# Nanobody mutations at a helical surface of the tryptophan synthase alpha chain

## Sequences and site

Target, the tryptophan synthase alpha chain of Chlorobium luteolum: MTQKKENRITARLREDRKLLLAYYMPEFPVAGSTLPVLEALQDGGADIIELGIPFSDPVGDGPVIQNAAHIAIRNGVSVRSLLELVRKARAGEGCRKITVPILLMGYSNPLIAYGGDCFLHDAVKAGVDGLLIPDLPPEESADFLQRAKSLGLTVVYLISPVTPPERIEWIDSLSTDFSYCLAVNATTGTAKLADASTEASVDRYLERVRLHARKKFVVGFGIRDRARVEHMWRLADGAVVGTALLEHIAGAPNPGEAARRAGEFWRGLR

Starting binder, a 113-residue nanobody (VHH): QVQLQESGGGLVQPGGSLRLSCAASGTSSELYVMGWYRQAPGKERELVASINSYGETLYAESVEGRFTISRDNVKNTLYLQMNSLKPEDTAMYYCRDYATRSWGQGTQVTVSS

Predicted complex (target, then binder):
């Protein structure tokens, strides 16, 4: 019986430092971009890479991510092809071996269509370290997410500005490694922030989460530059950058240029 | 980098009181959430109380009603008022700044039985 290897996300979270997470949409902006972009983000020092599973009806995504998902679908991305890209990345086929922790972020429908438990086994085999499924809260998915945990996958849960303290504590207790703080109420998919006090409201929300969460949490909205990363690091354990990365590479005419732009952008955040 | 210095520990009889202080220095940045932790010999470090910059607080169940956390944002000092002390409160008490992940060196509290 071979001994199970410690999860790469869990190992990363044991490091005593603030984290910078990249969100990327596979095969964006052009087909063939995934492996070179992963390599560039790893070389640039990304602490965890979130790979989006494209979906045609993403309730919680903003317009930049929605457009990137449409392009990814047009370029042939499916759950199966994405898992093959992860396998290739881990094996060093078409890029240097990718050792950075990988979290898949996607909605439940493509995973159900793939086969549910078959997806979990194939994800582990491909080298995926964790899952974030925005439309599956813990009440609606306990068995599936518990099976994911039993296979050694990190499971990430969502916290929103309207999450009451007792629920923050409950979500924190279910977290394997960290929770993800949204800037809007994830259940409605709409912005609920006050006009003139938006930044102060976000800070207060994150300070409430810090008060009630014993484990780490990350935040991923409106982060476009180093100054904003540093601000969020004072309030959270990690910062997630997605929209700004996707915008920076959107015009790249080929995979090599997409990777070059991704690397340049990521080093500038550091 | 923030430096945290605890003070106010000592030896006290059961039922007595102590007030711990933690002075924060070495930063011009705002202090956000701060907390007190304690560690008894042979045990893991545990949260005692925490407070955010808005004055919202959280207490461990074992100390609620007996301990009060507070802060002075002008002096950059965190306090822990400990009343009705019990032998079980004997521990090294540490100040923590969450933003920088910094710990103080600790101050010993001993409640004689």
């Amino acid at each position: 019986m071979t001994q199970k290897k410690e999860n790469r996300i869990t190992a990363r979270l044991r490091e005593d430092r603030k984290l910078l997470l990249a969100y990327y949409m596979p095969e964006f902006p052009v087909a063939g971009s995934t492996l070179p972009v992963l390599e560039a983000l790893q070389d640039g020092g990304a602490d965890i890479i979130e790979l989006g599973i494209p979906f045609s009806d993403p309730v919680g995504d903003g317009p930049v991510i929605q457009n990137a998902a449409h392009i990814a679908i047009r370029n042939g991305v499916s759950v199966r092809s994405l898992l093959e890209l992860v396998r290739k990345a881990r094996a060093g086929e078409g890029c240097r071996k990718i050792t950075v922790p990988i979290l898949l972020m996607g909605y439940s429908n493509p995973l159900i269509a793939y086969g549910g438990d078959c997806f979990l086994h194939d994800a582990v085999k491909a080298g995926v370290d964790g899952l974030l499924i925005p439309d599956l809260p813990p009440e609606e998915s306990a068995d599936f997410l518990q099976r994911a945990k039993s296979l050694g996958l990190t499971v990430v849960y969502l916290i929103s500005p309207v999450t009451p303290p007792e629920r923050i504590e409950w979500i924190d207790s279910l977290s394997t490694d960290f929770s993800y703080c949204l800037a809007v109420n994830a259940t409605t998919g709409t912005a609920k922030l006050a006009d003139a006090s938006t930044e102060a409201s976000v800070d207060r929300y994150l300070e409430r989460v810090r008060l009630h969460a014993r484990k780490k949490f990350v935040v991923g909205f409106g982060i476009r530059d180093r100054a904003r990363v540093e601000h969020m690091w004072r309030l959270a354990d990690g910062a997630v950058v997605g929209t700004a990365l996707l915008e920076h590479i959107a015009g790249a005419p080929n995979p090599g240029e997409a990777a070059r732009r991704a690397g340049e952008f990521w080093r500038g955040l550091r | 980098q923030v430096q945290l210095q605890e003070s106010g520990g000592g030896l006290v009889q059961p039922g007595g009181s102590l007030r711990l202080s933690c002075a924060a220095s070495g930063t011009s940045s705002e202090l956000y959430v701060m907390g007190w932790y304690r560690q008894a010999p042979g045990k893991e470090r545990e949260l005692v109380a925490s407070i955010n910059s808005y004055g919202e607080t959280l207490y461990a169940e074992s100390v609620e009603g007996r301990f009060t956390i507070s802060r002075d944002n002008v002096k950059n000092t965190l306090y822990l008022q400990m009343n009705s002390l019990k032998p079980e409160d004997t521990a090294m008490y540490y100040c923590r700044d969450y933003a920088t992940r910094s710990w103080g060196q600790g101050t010993q509290v001993t409640v004689s039985s």

Numbering runs sequentially along each chain rather than by an antibody scheme. The site comprised the target's helical residues from D203 to H212 and from H231 to L235, with E169 and the D16–K18 loop alongside. All structures and binding changes below were computed, not observed experimentally.

Each design was made from, and compared with, the best one so far, called the baseline. Mutations always refer to the nanobody.

## The loops facing R204, E207 and R234

The CDR2 mutation E56→T, placed in the starting design, shifted predicted binding sharply for the worse. E56 had formed a salt bridge with the target's R204, and with threonine no reliable binding arrangement emerged. A shorter, uncharged side chain cannot make that ion pair, which may have mattered in the starting complex.

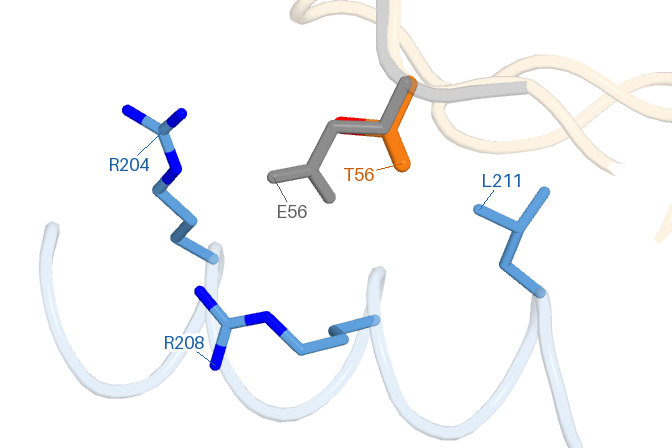
E56→T overlaid on the baseline pose, with the old side chain gray, the new one orange and target residues R204, R208 and L211 blue. Dashes in these pictures mark polar contacts in a single prediction; some don't hold up in repeat predictions, and the text doesn't count them.

The combination of Y32→E, S53→N and A99→I merits a look because it greatly impaired modelled binding. In the baseline, Y32 of CDR1 had rested against the target's E207, R234 and L235, and S53 of CDR2 had hydrogen-bonded to E207 through both backbone and side chain. A99 of CDR3 had touched target R234 and made a backbone hydrogen bond to K18. The mutant could not be placed with confidence. A new carboxylate near E207 may have been repelled, but no mutation was isolated.

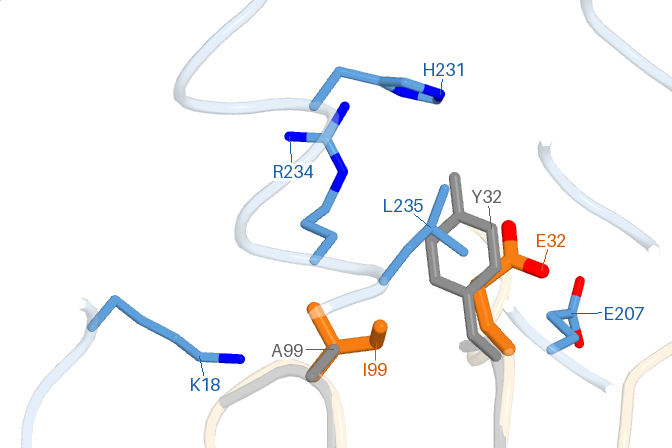
Y32→E and A99→I overlaid on the baseline pose, near target K18, E207, R234 and L235.

With Y54→Q, Y98→W and A99→T in place, predicted binding fell steeply. Y54 of CDR2 had lain against the target's R204 and E207, and Y98 of CDR3 against R210. The design removed one aromatic ring, enlarged the other and put a branched residue at 99. Its placement was too uncertain to show which change mattered.

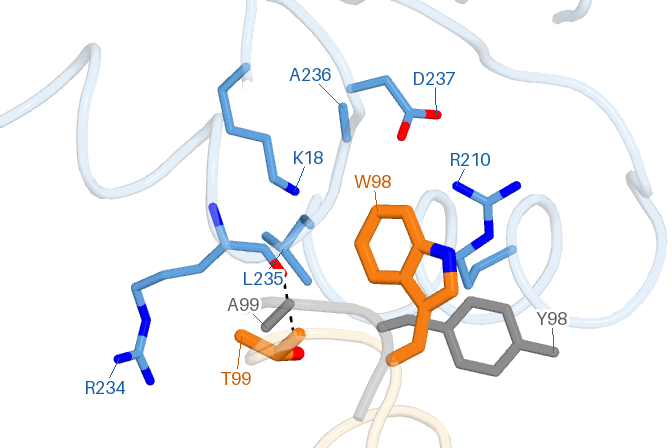
A99→T and Y98→W near target K18, R210, R234 and L235.

For E56→Q together with Y98→F, the computed consequence was much weaker binding. Glutamine removed the charge that had paired with target R204, while phenylalanine kept the ring that had met R210 but lacked its hydroxyl. No dependable pose was found. The result echoed E56→T, although a contribution from position 98 could not be excluded.

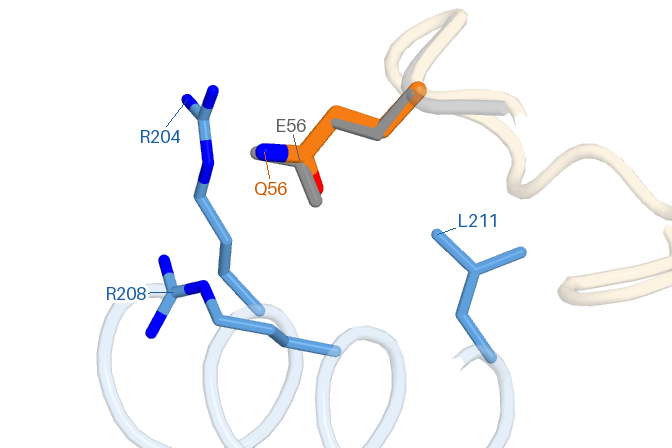
E56→Q overlaid on the baseline pose, near target R204, R208 and L211.

The CDR2 mutations S50→T, I51→A and Y54→H gave a probable impairment of binding. Positions 50 and 51 only grazed the target's L211, before and after. H54 added hydrogen bonds to target R204 and E207 but gave up the tyrosine's packing on E207, and the binder's E56 lost its salt bridge to R204. The new bonds apparently did not make up for the other changes.

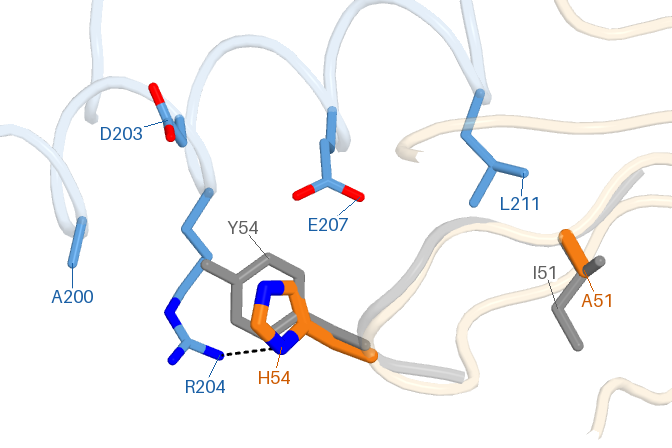
Y54→H and I51→A near target D203, R204, E207 and L211.

S53→I, introduced into the baseline, moved predicted binding far in the unfavorable direction and left no credible pose. Isoleucine has no hydroxyl to offer the target's E207 and sets a branched hydrocarbon beside its carboxylate. This single mutation suggested that serine's small size, its hydrogen bond or both were important. The starting design remained the baseline.

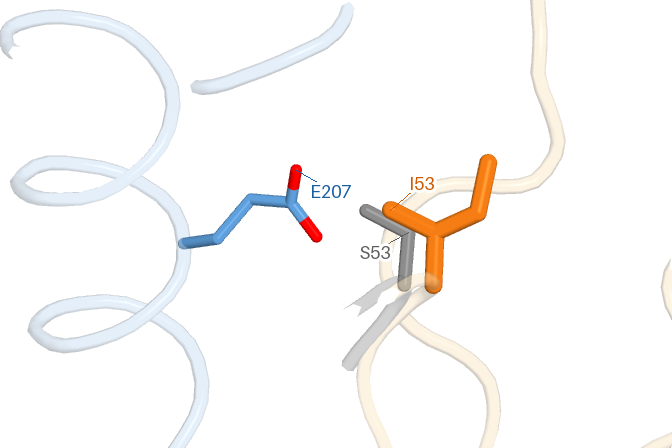
S53→I overlaid on the baseline pose, beside target E207.

## The CDR1 and CDR3 flanks

The set of S29→E, Y32→R and N52→T merits a look because it improved modelled binding. In CDR1, position 29 went from brushing the target's R234 to packing against it with a salt bridge. R32 kept the tyrosine's contacts with target E207 and L235 and added salt bridges to D203 and E207, though it lay near the like-charged R234. In CDR2, T52 retained contact with E207 and also reached target L211.

Elsewhere, the binder's Y54 gained a hydrogen bond to the backbone of target R204, while E56 traded its salt bridge for packing on L211, so that ion pair was dispensable in this setting. Better charge matching was a plausible explanation for the gain, though no mutation could be credited alone. All three entered the baseline.

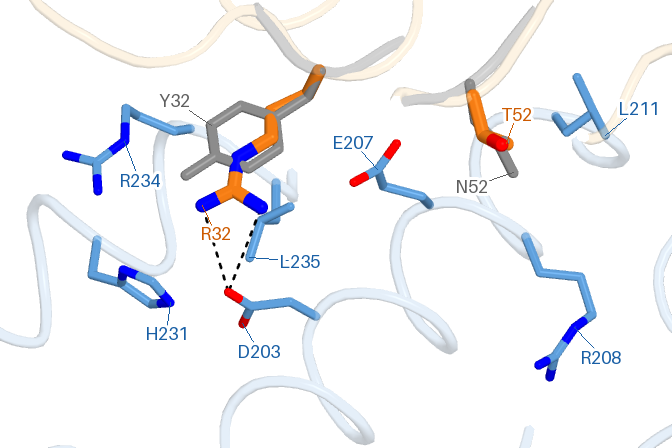
Y32→R and N52→T near target D203, E207, L211, R234 and L235.

With E56→T and R101→Q in place, computed binding dropped sharply. T56 touched the target's L211 as E56 had. In CDR3, R101 had paired with target D16 while sitting near the positive K18; Q101 instead lay against R17 and K18 and hydrogen-bonded to the K18 backbone. The nanobody also shifted on the target. The local contacts did not readily explain so large a loss, though E56→T had already fared badly alone.

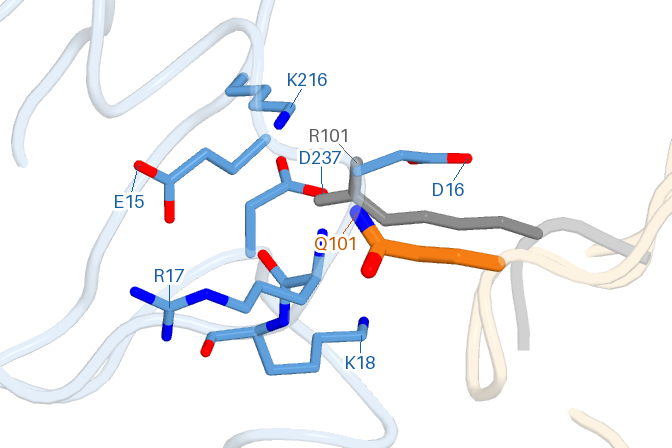
R101→Q near target D16, R17 and K18.

For L58→K with R101→L, the predicted consequence was stronger binding. K58 of CDR2 preserved leucine's contact with target L211 and added a salt bridge to E169, a suitable job for a long chain with a charged tip. L101 gave up the D16 salt bridge but removed the positive charge near K18 and packed on R17 and K18. The binder's Y98 also gained a backbone hydrogen bond to K18. Either mutation could have driven the improvement, and both joined the baseline.

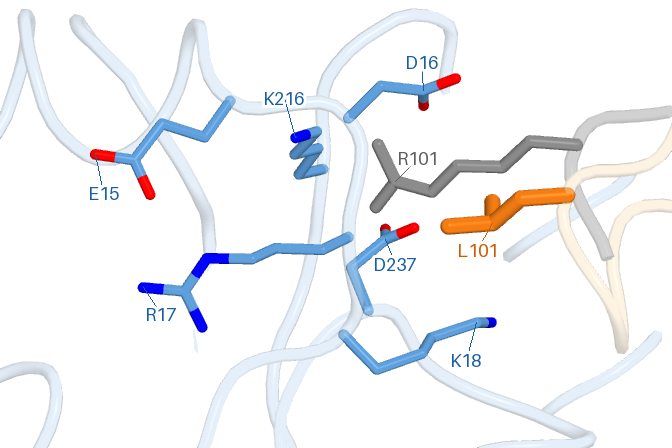
R101→L near target D16, R17 and K18.

## CDR2 and the R204–L211 helix

S53→K gave a probable, and large, impairment of binding. Despite its complementary charge, lysine made no salt bridge to the target's E207, and only the backbone hydrogen bond survived. The binder's Y54 lost its bond to the R204 backbone, and E56 its contact with L211. An E29 salt bridge to target R234, which had lapsed in the baseline, returned but evidently did not compensate. Position 53 again appeared to favor a small hydroxyl side chain.

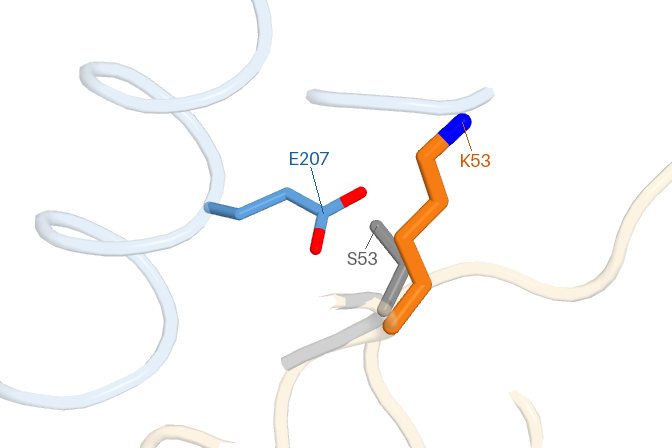
S53→K beside target E207.

Y54→K and Y98→I, placed together in the baseline, shifted predicted binding strongly for the worse. The tyrosines had covered the target's R204, E207 and R210, with hydrogen bonds from Y54 to the R204 backbone and from the Y98 backbone to K18. Without them, the complex could not be modelled reliably. Lost ring packing, or a lysine beside R204, might have been responsible.

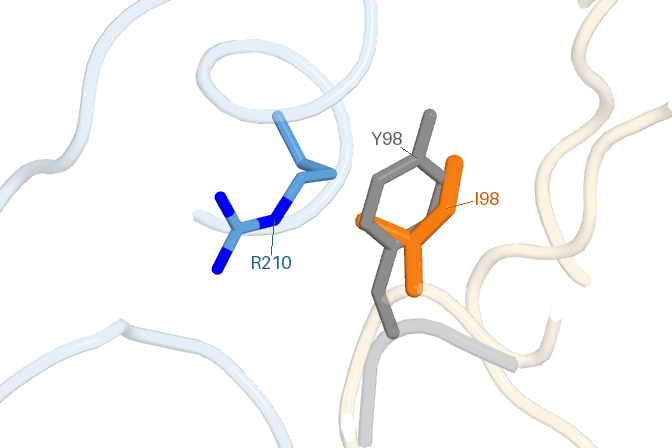
Y98→I overlaid on the baseline pose, beside target R210.

S50→K merits a look because it improved modelled binding. Serine had scarcely reached the target's L211, whereas lysine lay against it and hydrogen-bonded to the backbones of R210 and A213. Carbonyl groups near the end of a helix are good partners for an ammonium group, which probably explained the benefit. This mutation was carried into the baseline.

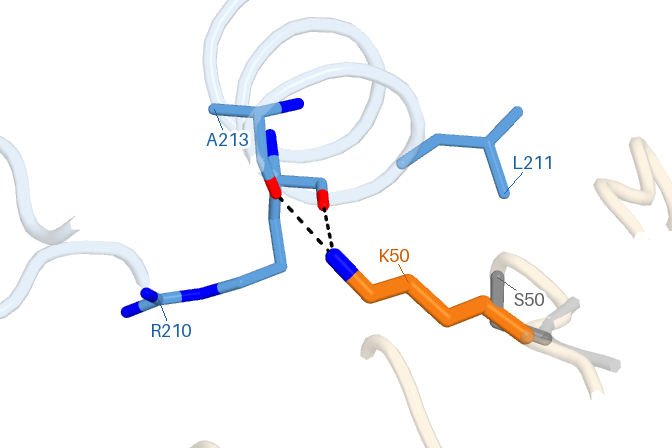
S50→K near target R210, L211 and A213.

With Y54→W in place, predicted binding stayed about level. Tryptophan kept the packing on target R204 and E207 and extended it to R208. A large aromatic ring seemed to suffice here, with no evident reward for extra surface, and the baseline kept tyrosine.

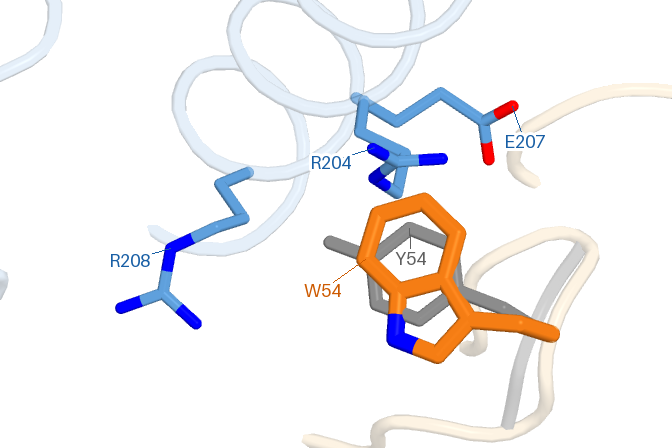
Y54→W near target R204, E207 and R208.

For K50→R, S53→R and T57→I, the computed consequence was much poorer binding. R50 reproduced the lysine's contacts, and position 57 remained in only marginal contact with target L211. R53 exchanged both of serine's hydrogen bonds for salt bridges to target D203 and E207, while the binder's R32 lost its packing on E207. Two arginines may have competed for the same acidic patch. This fitted the other results at position 53, although the mutations were not separated.

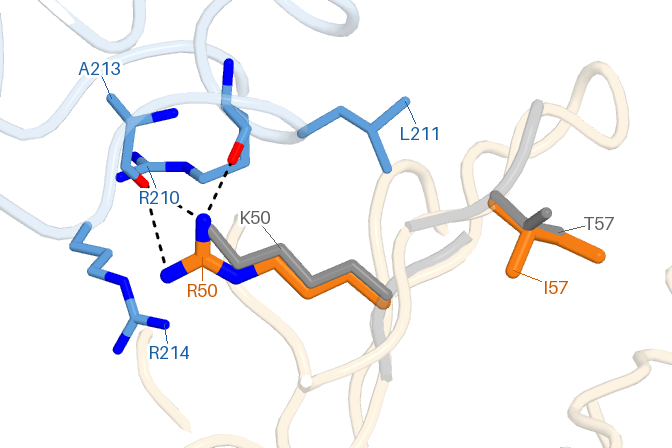
K50→R and T57→I near target R210, L211, A213 and R214.

## The interface as a whole

The best design carried S29→E, Y32→R, S50→K, N52→T, L58→K and R101→L. It was predicted to bind far better than the starting nanobody, through a confidently modelled interface.

Its sequence was: QVQLQESGGGLVQPGGSLRLSCAASGTSEELRVMGWYRQAPGKERELVAKITSYGETKYAESVEGRFTISRDNVKNTLYLQMNSLKPEDTAMYYCRDYATLSWGQGTQVTVSS

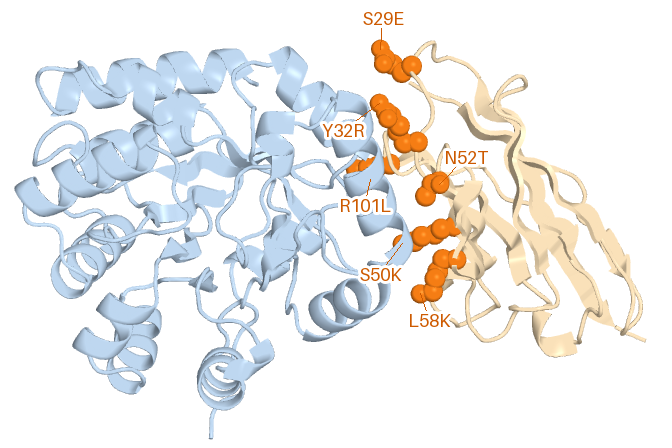
The final complex, with the target pale blue, the nanobody pale orange and the side chains that differ from the start as orange spheres.

The predictions favored a binder centered on the target's E207, with serine at 53 hydrogen-bonding to it, arginine at 32 pairing with it and D203, and V33 and T52 packed alongside. They also favored lysines at 50 and 58 lying against target L211, the first reaching the R210 and A213 backbones and the second E169. Tyrosine or tryptophan at binder position 54 suited target R204 and E207, while the binder's Y98 covered R210. On the flanks, its E29 and A99 met target R234, L101 lay on R17 and K18, and R96 paired with D16. Of the retained mutations, only S50→K was tested alone.

The predictions argued against larger residues at 53, even positively charged ones. Every design that replaced E56, Y98 or A99 also fared badly, although the last two were never changed alone. Added salt bridges did not guarantee a predicted gain, and the designs that advanced made their new polar contacts while keeping S53 and the aromatic packing at 54 and 98.